The target was a STAS/SEC14 domain-containing protein from Hymenobacteraceae. Its site combined a largely hydrophobic helix, a second, more polar helix, and neighboring strands and loops.

Target sequence: MLLTLPKVYYESYAVTIRYDEEQSLGMAVWQGKLRSEEIREAILLCGYVVERYGLTRWLADNRKMRAFSPEDQLWILQNAVPQILTGSLRRMATVVSEDVQHTESIAQIVERTGDTANLVLCDFSEQEAAVEWLLQEF

Starting minibinder, 75 residues: SLEEFIEELIEAVAKYAKARGRKPSDELYQVLRDILVKEEERVTKQGKSDKEIKKSLKLAVKLFLRFIFGGVSNQ

Computed backbone of the complex, before any changes:
């Protein structure tokens, strides 16, 4: 359970980025429409926070996040996926709409042989459950 | 081969997208391939086994799908 709201690192109308060094936790709560520049800045800042504080836990609350343009999607993939793969995160929880929660077919292909030992991904419909899972001891 | 495994993963993503009524652009698949090739090279340089390399490639696909299909609800 998250007893104290993590410190604000960056806040805009579209995303709030927070971190808590003691719990080794970073989080981003996304909302609204995001302009390309703002999306890119926020993604780079999330990566910086993980690297700067050596974070092992990440919460992405994407329930109010709006669709990205094709060009922004390409940029995000090119910059976020490699950074996550090379970074310090060991758990990544995403709070998603129920619609996204039902994306099981590719998960069956990927998860039947297990995830890597370094990073585990898990989806949740509620932030509290995601935080409880993230804060479990390693 | 690991090259063949990468192509299998790309095909799995295409089947996944089709099942959801979507048709990602050729550019999106090229980005996916680039991510997988670079990750394979990175993990191979770490001396990981083929099994461990394949696990890392599967993780990359899972992240890719999260960012492409997992950020918004369907309209």

All structures and outcomes here were computed predictions, and none was checked by experiment.

At the start, binder helix 2 ran along target L74, L77, Q78, V81 and L85, with binder R42 hydrogen bonding to the L85 backbone. Helix 3 laid L59, L63, F64, F67 and I68 against mostly nonpolar surface, while its K62 and R66 formed salt bridges with target E111 and D123. From helix 1, Y16 reached the target around I106. Each variant was built on the running best and compared with it.

V31->L + R66->K + I68->L was predicted to weaken binding greatly. Before the edits, binder V31 rested on target Q78, R66 touched T94 and paired with D123, and I68 lay against Q73 and L77. Afterward, the binder had no reliable placement. Each swap kept its chemical class but altered reach or branching, so shape may have mattered, though no single edit could be blamed. The starting design stayed.

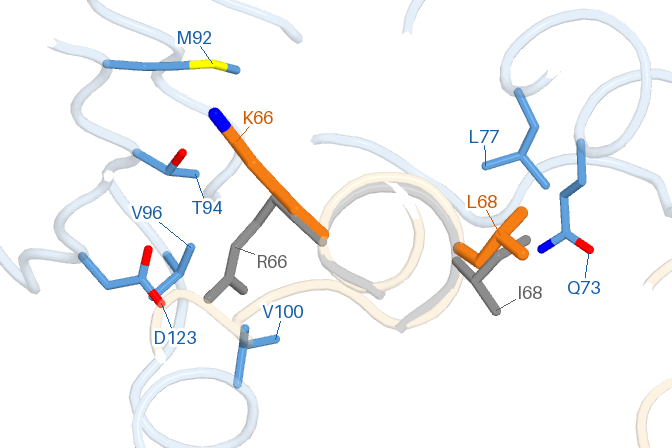
R66->K and I68->L overlaid on the earlier pose near target Q73, L77 and D123, with old side chains gray, new ones orange and target residues blue. Here and below, any dashes link polar atoms that lie close in one sampled model; a bond that most other predictions lack is treated as absent in the text.

A60->G was modelled as favorable for binding. Binder A60, in helix 3, had pressed against target L85, whereas glycine only grazed V81 and L85. Binder R66 gained contact with target L121, and V72 lost target A67. Glycine usually costs helix stability, but removing the methyl group may have let this helix settle better against the target. This variant became the running best.

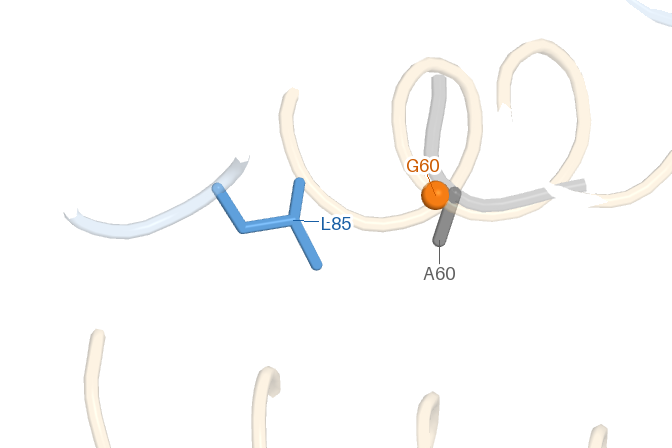
A60->G beside target L85.

The binder with A12->I + S56->N + G71->E was expected to bind far less avidly than the running best. The original residues had only skimmed the target: A12 at I109, S56 at L85 and A117, and loop residue G71 at M65 and V100. No dependable pose emerged with the replacements. All were larger, so crowding at the rim was one possible cause. The edits were dropped.

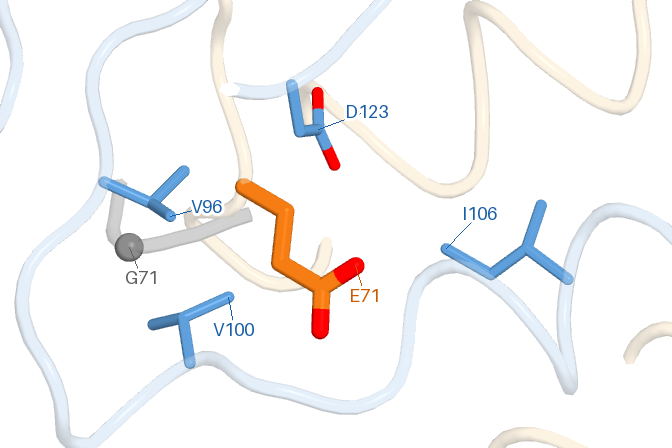
G71->E overlaid on the earlier pose near target V96, V100, I106 and D123.

My reading of the prediction was that L28->F weakened binding sharply. Binder L28, in helix 2, had leaned on target L74, and this edit alone left the complex without a trustworthy arrangement. Both side chains were hydrophobic, which suggested that the space suited leucine but could not take a broad, rigid ring. Leucine was kept.

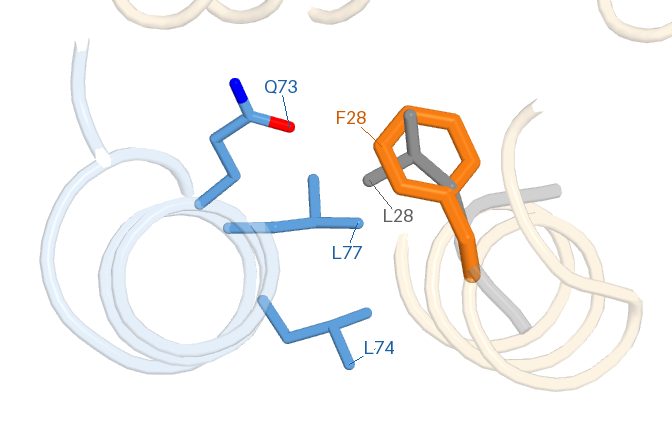
L28->F near target Q73, L74 and L77.

In this binder, E39->A + K62->P + G71->L greatly reduced predicted binding. Binder E39 had touched target L85, K62 had lain against L121 and paired with E111, and G71 had brushed M65 and V100. The variant could not be placed with confidence. Proline removed a charge and probably distorted helix 3, making it a natural suspect, but it was not tested alone. Nothing was carried forward.

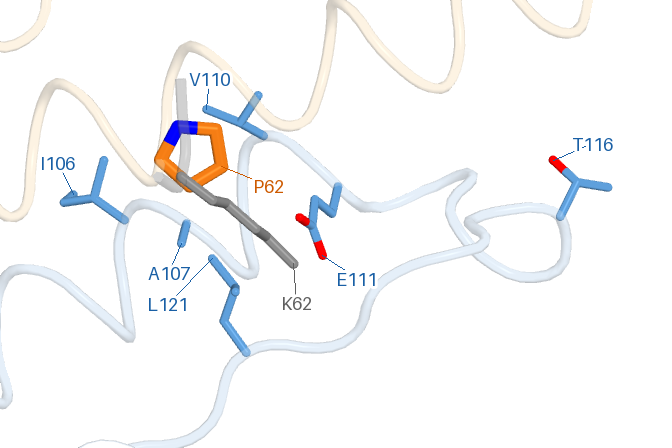
K62->P near target V110, E111 and L121.

Flag on L59->I: possible affinity loss, as computed. In helix 3, both residues contacted target L85, L119 and L121, and binder V31 even gained target L74. The contacts therefore did not explain the decline. Isoleucine branches closer to the backbone and may have fitted the same surface less comfortably. L59 stayed.

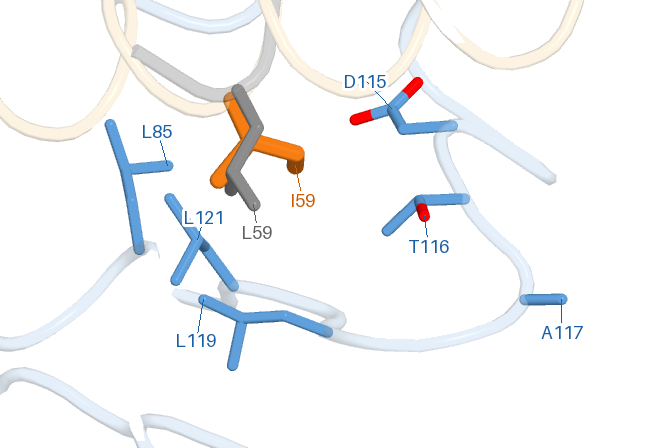
L59->I among target L85, L119 and L121.

E27->M + I35->W + F64->Y was predicted to weaken binding severely. Binder E27, I35 and F64 had met target L74, V81 and L77, respectively, all along one helix. The edited binder found no convincing pose. A bulky tryptophan or a buried tyrosine hydroxyl could have disturbed that nonpolar seam, but their effects were not separable. The running best was unchanged.

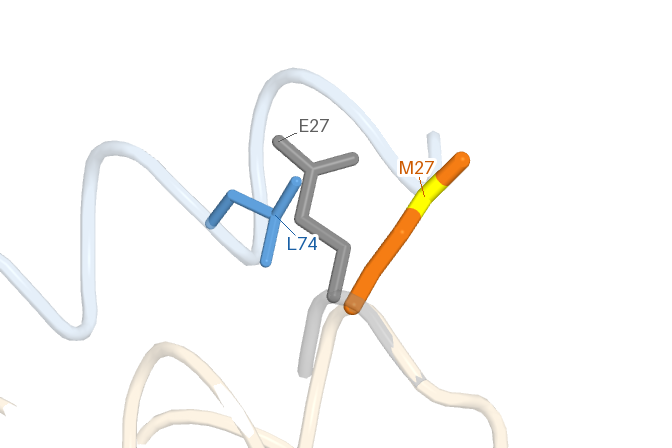
E27->M overlaid on the earlier pose beside target L74.

I53->V was modelled as about neutral for binding. Neither side chain at this helix 3 position made lasting contact with the target, which probably explained the tolerance. Binder L59 picked up target A117 without evident benefit, and the edit was not kept.

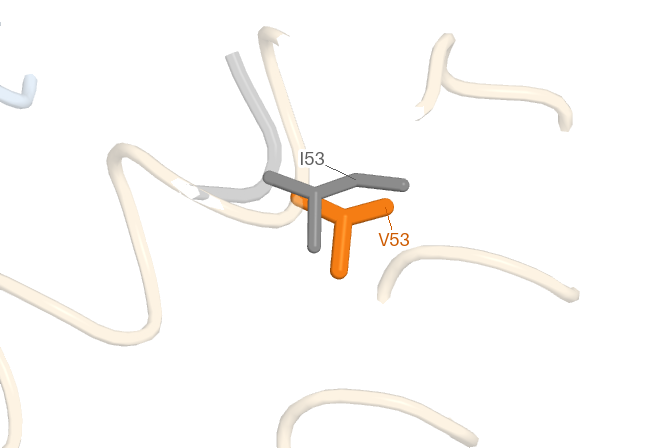
I53->V, with no target residue near enough to draw.

The binder with A12->L + Y16->F + E39->R was expected to bind much less avidly than the running best. Binder L12, like alanine, only skirted the target near I109. Binder Y16 had covered target S105, I106 and I109, but phenylalanine retained just I106. The new R39 kept contact with target L85 and hydrogen bonded to its backbone, while binder R42 lost that bond, suggesting that one arginine had merely displaced the other. Binder I35 moved from target V81 to L77, and V72 gained a backbone hydrogen bond to target M65. The individual costs were unclear, and the set was discarded.

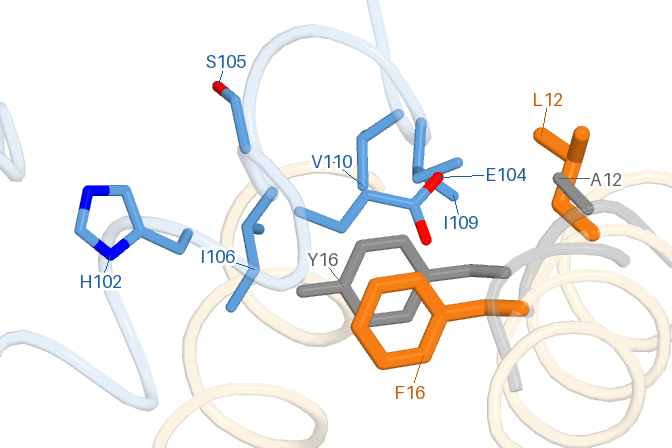
Y16->F and A12->L near target S105, I106, I109 and V110.

My guess from the modelling was that L59->K + F64->Y + F67->H weakened binding substantially. Binder L59 had sat against target L85, L119 and L121, F64 against L77, and F67 amid I76, L77, A80, V81 and I84. No reliable complex remained. Each edit put a polar or charged group against hydrophobic surface, where shedding water was probably costly. None was retained.

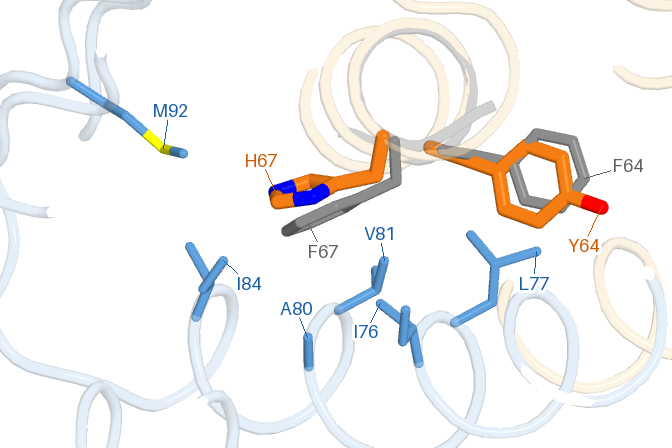
F67->H and F64->Y overlaid on the earlier pose near target I76, L77, V81 and I84.

In this binder, E27->M + E39->Q + F64->A reduced computed binding. Binder positions 39 and 64 gave up target L85 and L77 and found no steady partners. The whole pose changed, with M27 meeting target Y9, Y10 and L45 where E27 had met L74. Losing the phenyl ring may have loosened the original site while methionine favored another patch. The variant was set aside.

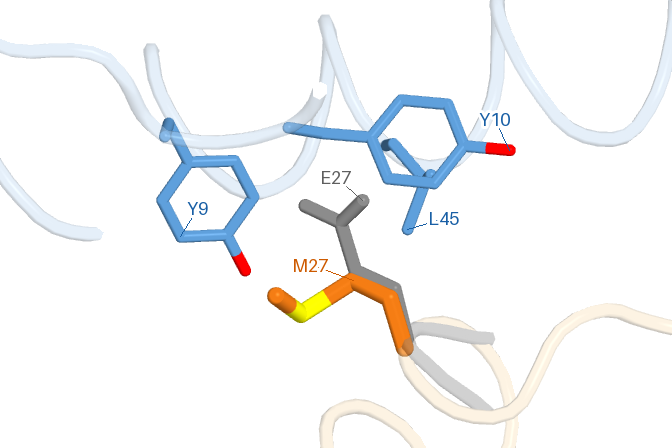
E27->M near target Y9, Y10 and L45, with the earlier binder overlaid on the variant's pose.

Flag on I35->V + E39->R + N74->W: a large predicted affinity loss. Binder position 35 shifted from target V81 to L77, and W74 reached target R66 where asparagine had lacked a steady partner. Again R39 bonded to the target L85 backbone as binder R42 let go. Binder F67 lost target L77 and A80, and new contacts from binder V31 and L32 apparently did not compensate. Arginine competition was plausible but not isolated. These edits were dropped.

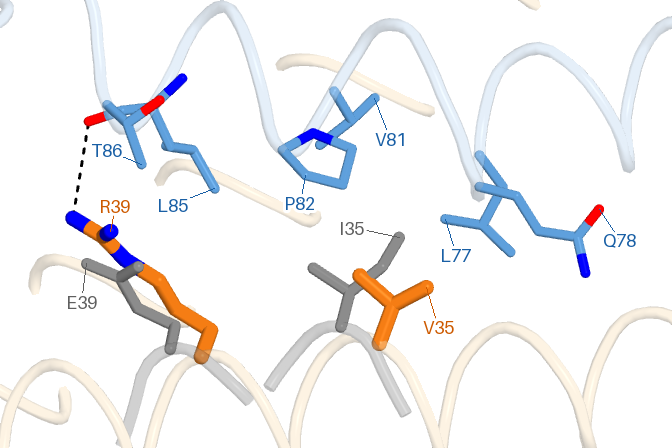
I35->V and E39->R near target L77, V81 and L85.

V31->L was predicted to weaken binding. Binder V31 had rested on target Q78, but leucine met target Y10 and L45 in a different pose. The longer side chain may have been too large for the original fit between the helices. It could also have contributed to the loss seen alongside R66->K and I68->L. The running best stood.

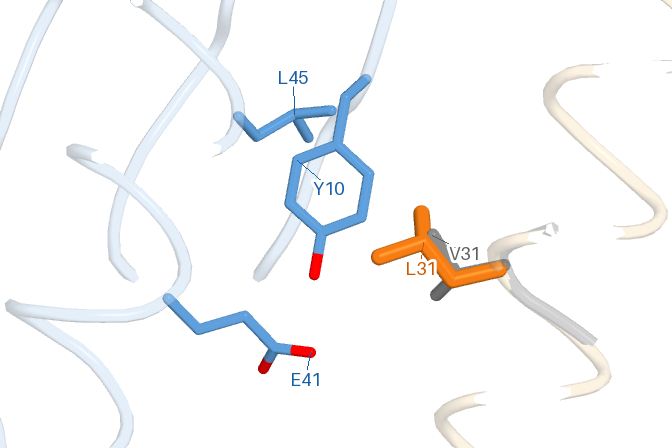
V31->L near target Y10, E41 and L45, with the earlier binder overlaid on the variant's pose.

K55->A + K58->R + L65->I was modelled as favorable for binding. All lay in helix 3. Binder position 55 kept target D115 and exchanged T116 for A117. Binder K58 had touched target V110, while arginine formed a salt bridge with D115 and lay against R112 despite their like charges. Position 65 stayed on target I106, and binder I35 and L59 gained target L77 and A117, respectively. A better fit to the target loop was plausible, although no edit could be credited alone. This variant became the running best.

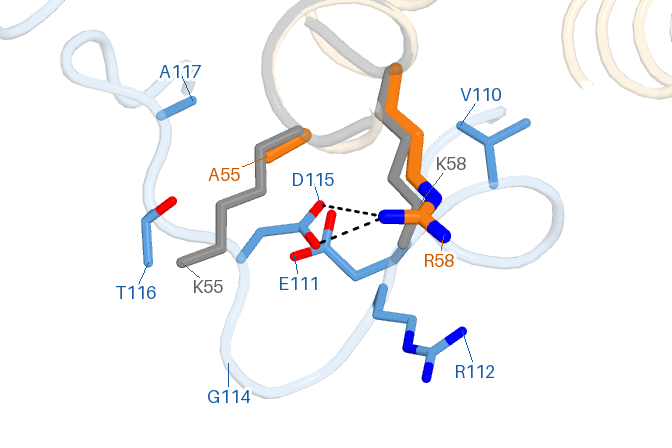
K58->R and K55->A near target V110, R112, D115 and A117.

The binder with L28->F + R66->K + S73->Q was expected to bind far less avidly than the running best. Binder L28 had contacted target L74 and L77, and R66 had touched L121 and paired with D123, while loop residue S73 had no regular partner. The new pose was too uncertain to interpret. L28->F had been similarly disruptive alone, so this said little about lysine or glutamine. The set was not kept.

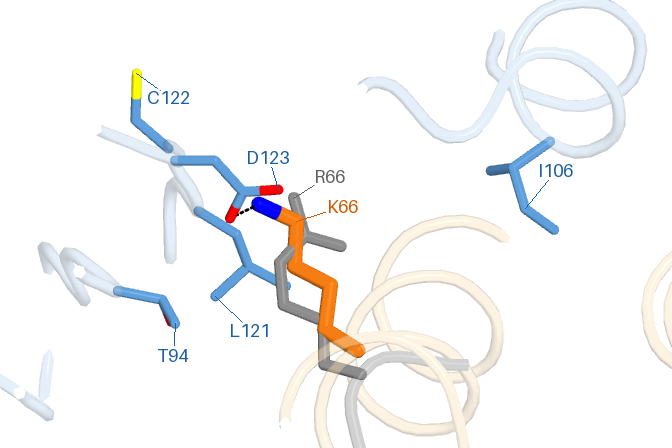
R66->K near target T94, L121 and D123.

My reading of the prediction was that V31->A + I68->V + F69->M strengthened binding. Binder A31 only brushed target L74, L77 and Q78, where valine had pressed on Q78. V68 kept target Q73 and L77, added I76, and made a backbone hydrogen bond to Q73. M69 grazed target Q73, whereas phenylalanine had made no steady contact. Binder L32 and F67 gained target L77 and M92, and R66 nestled against D123, while binder Y16, I35 and L59 lost target I109, V81 and L121. The smaller side chains together may have allowed closer seating around target L77. This variant became the running best.

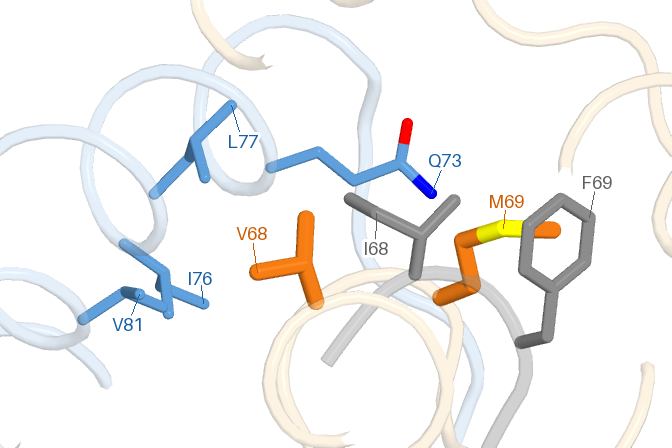
I68->V and F69->M near target Q73, I76, L77 and V81.

In this binder, E52->Q did not appreciably alter predicted binding. Both residues, in helix 3, made only glancing contact with target T116, so the charge there seemed unimportant. E52 stayed.

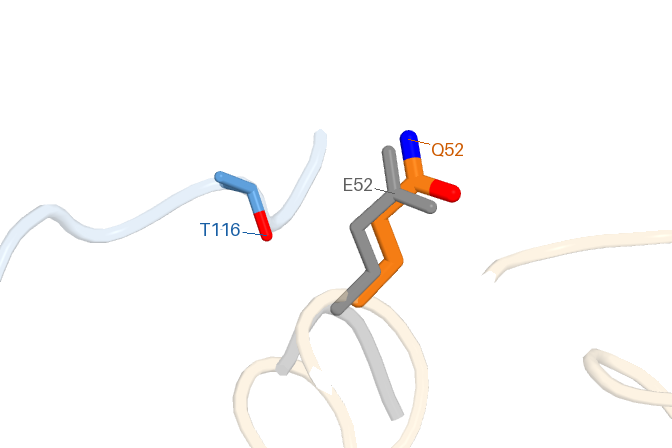
E52->Q beside target T116.

Flag on R58->V: possible no-op for computed affinity. Valine kept target V110 and added T113, giving up both the D115 salt bridge and the closeness to positively charged R112. Binder F5 and E8 gained contacts around target I109, while binder Y16 lost I106, A55 lost D115, and K62 lost its bridge to E111. Gains and losses may have cancelled, and arginine appeared dispensable. The edit was not adopted.

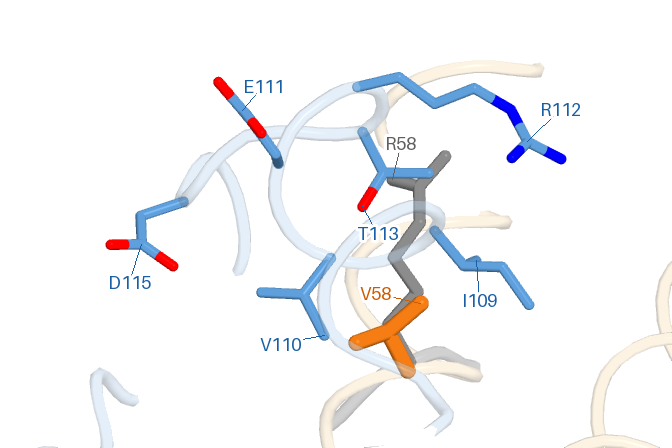
R58->V near target V110, R112, T113 and D115.

The overall best carried V31->A + K55->A + K58->R + A60->G + L65->I + I68->V + F69->M. It was predicted to bind far better than the start, with a confidently modelled interface.

Final sequence: SLEEFIEELIEAVAKYAKARGRKPSDELYQALRDILVKEEERVTKQGKSDKEIKASLRLGVKLFIRFVMGGVSNQ

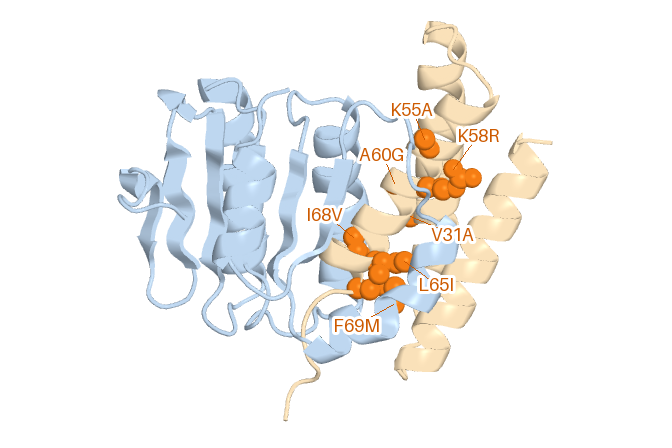
The final complex, with the target pale blue, the binder pale orange and side chains differing from the start as orange spheres.

The predictions favored a closely fitted hydrophobic face against target L74, L77, V81, I84 and L85, supplied by binder L28, L32, I35, L59, L63, F64 and V68. Binder F67 ended against the target's strand residues A60, M92 and T94, and Y16 covered target T103 and I106. Polar anchors bordered this face: binder R42 to the target L85 backbone, K62 to target E111, and R66 to target E104 and D123. Binder position 58 accepted arginine or valine.

They also favored small binder side chains beside the core: glycine at 60 and, within combined edits, alanine at 31 and 55 and valine at 68. The clearest things to avoid were phenylalanine at 28, leucine at 31 and isoleucine at 59. Combined edits also cautioned, less specifically, against polar groups in the hydrophobic face, proline in helix 3, larger residues at 12 and 71, and an arginine at 39 competing with R42.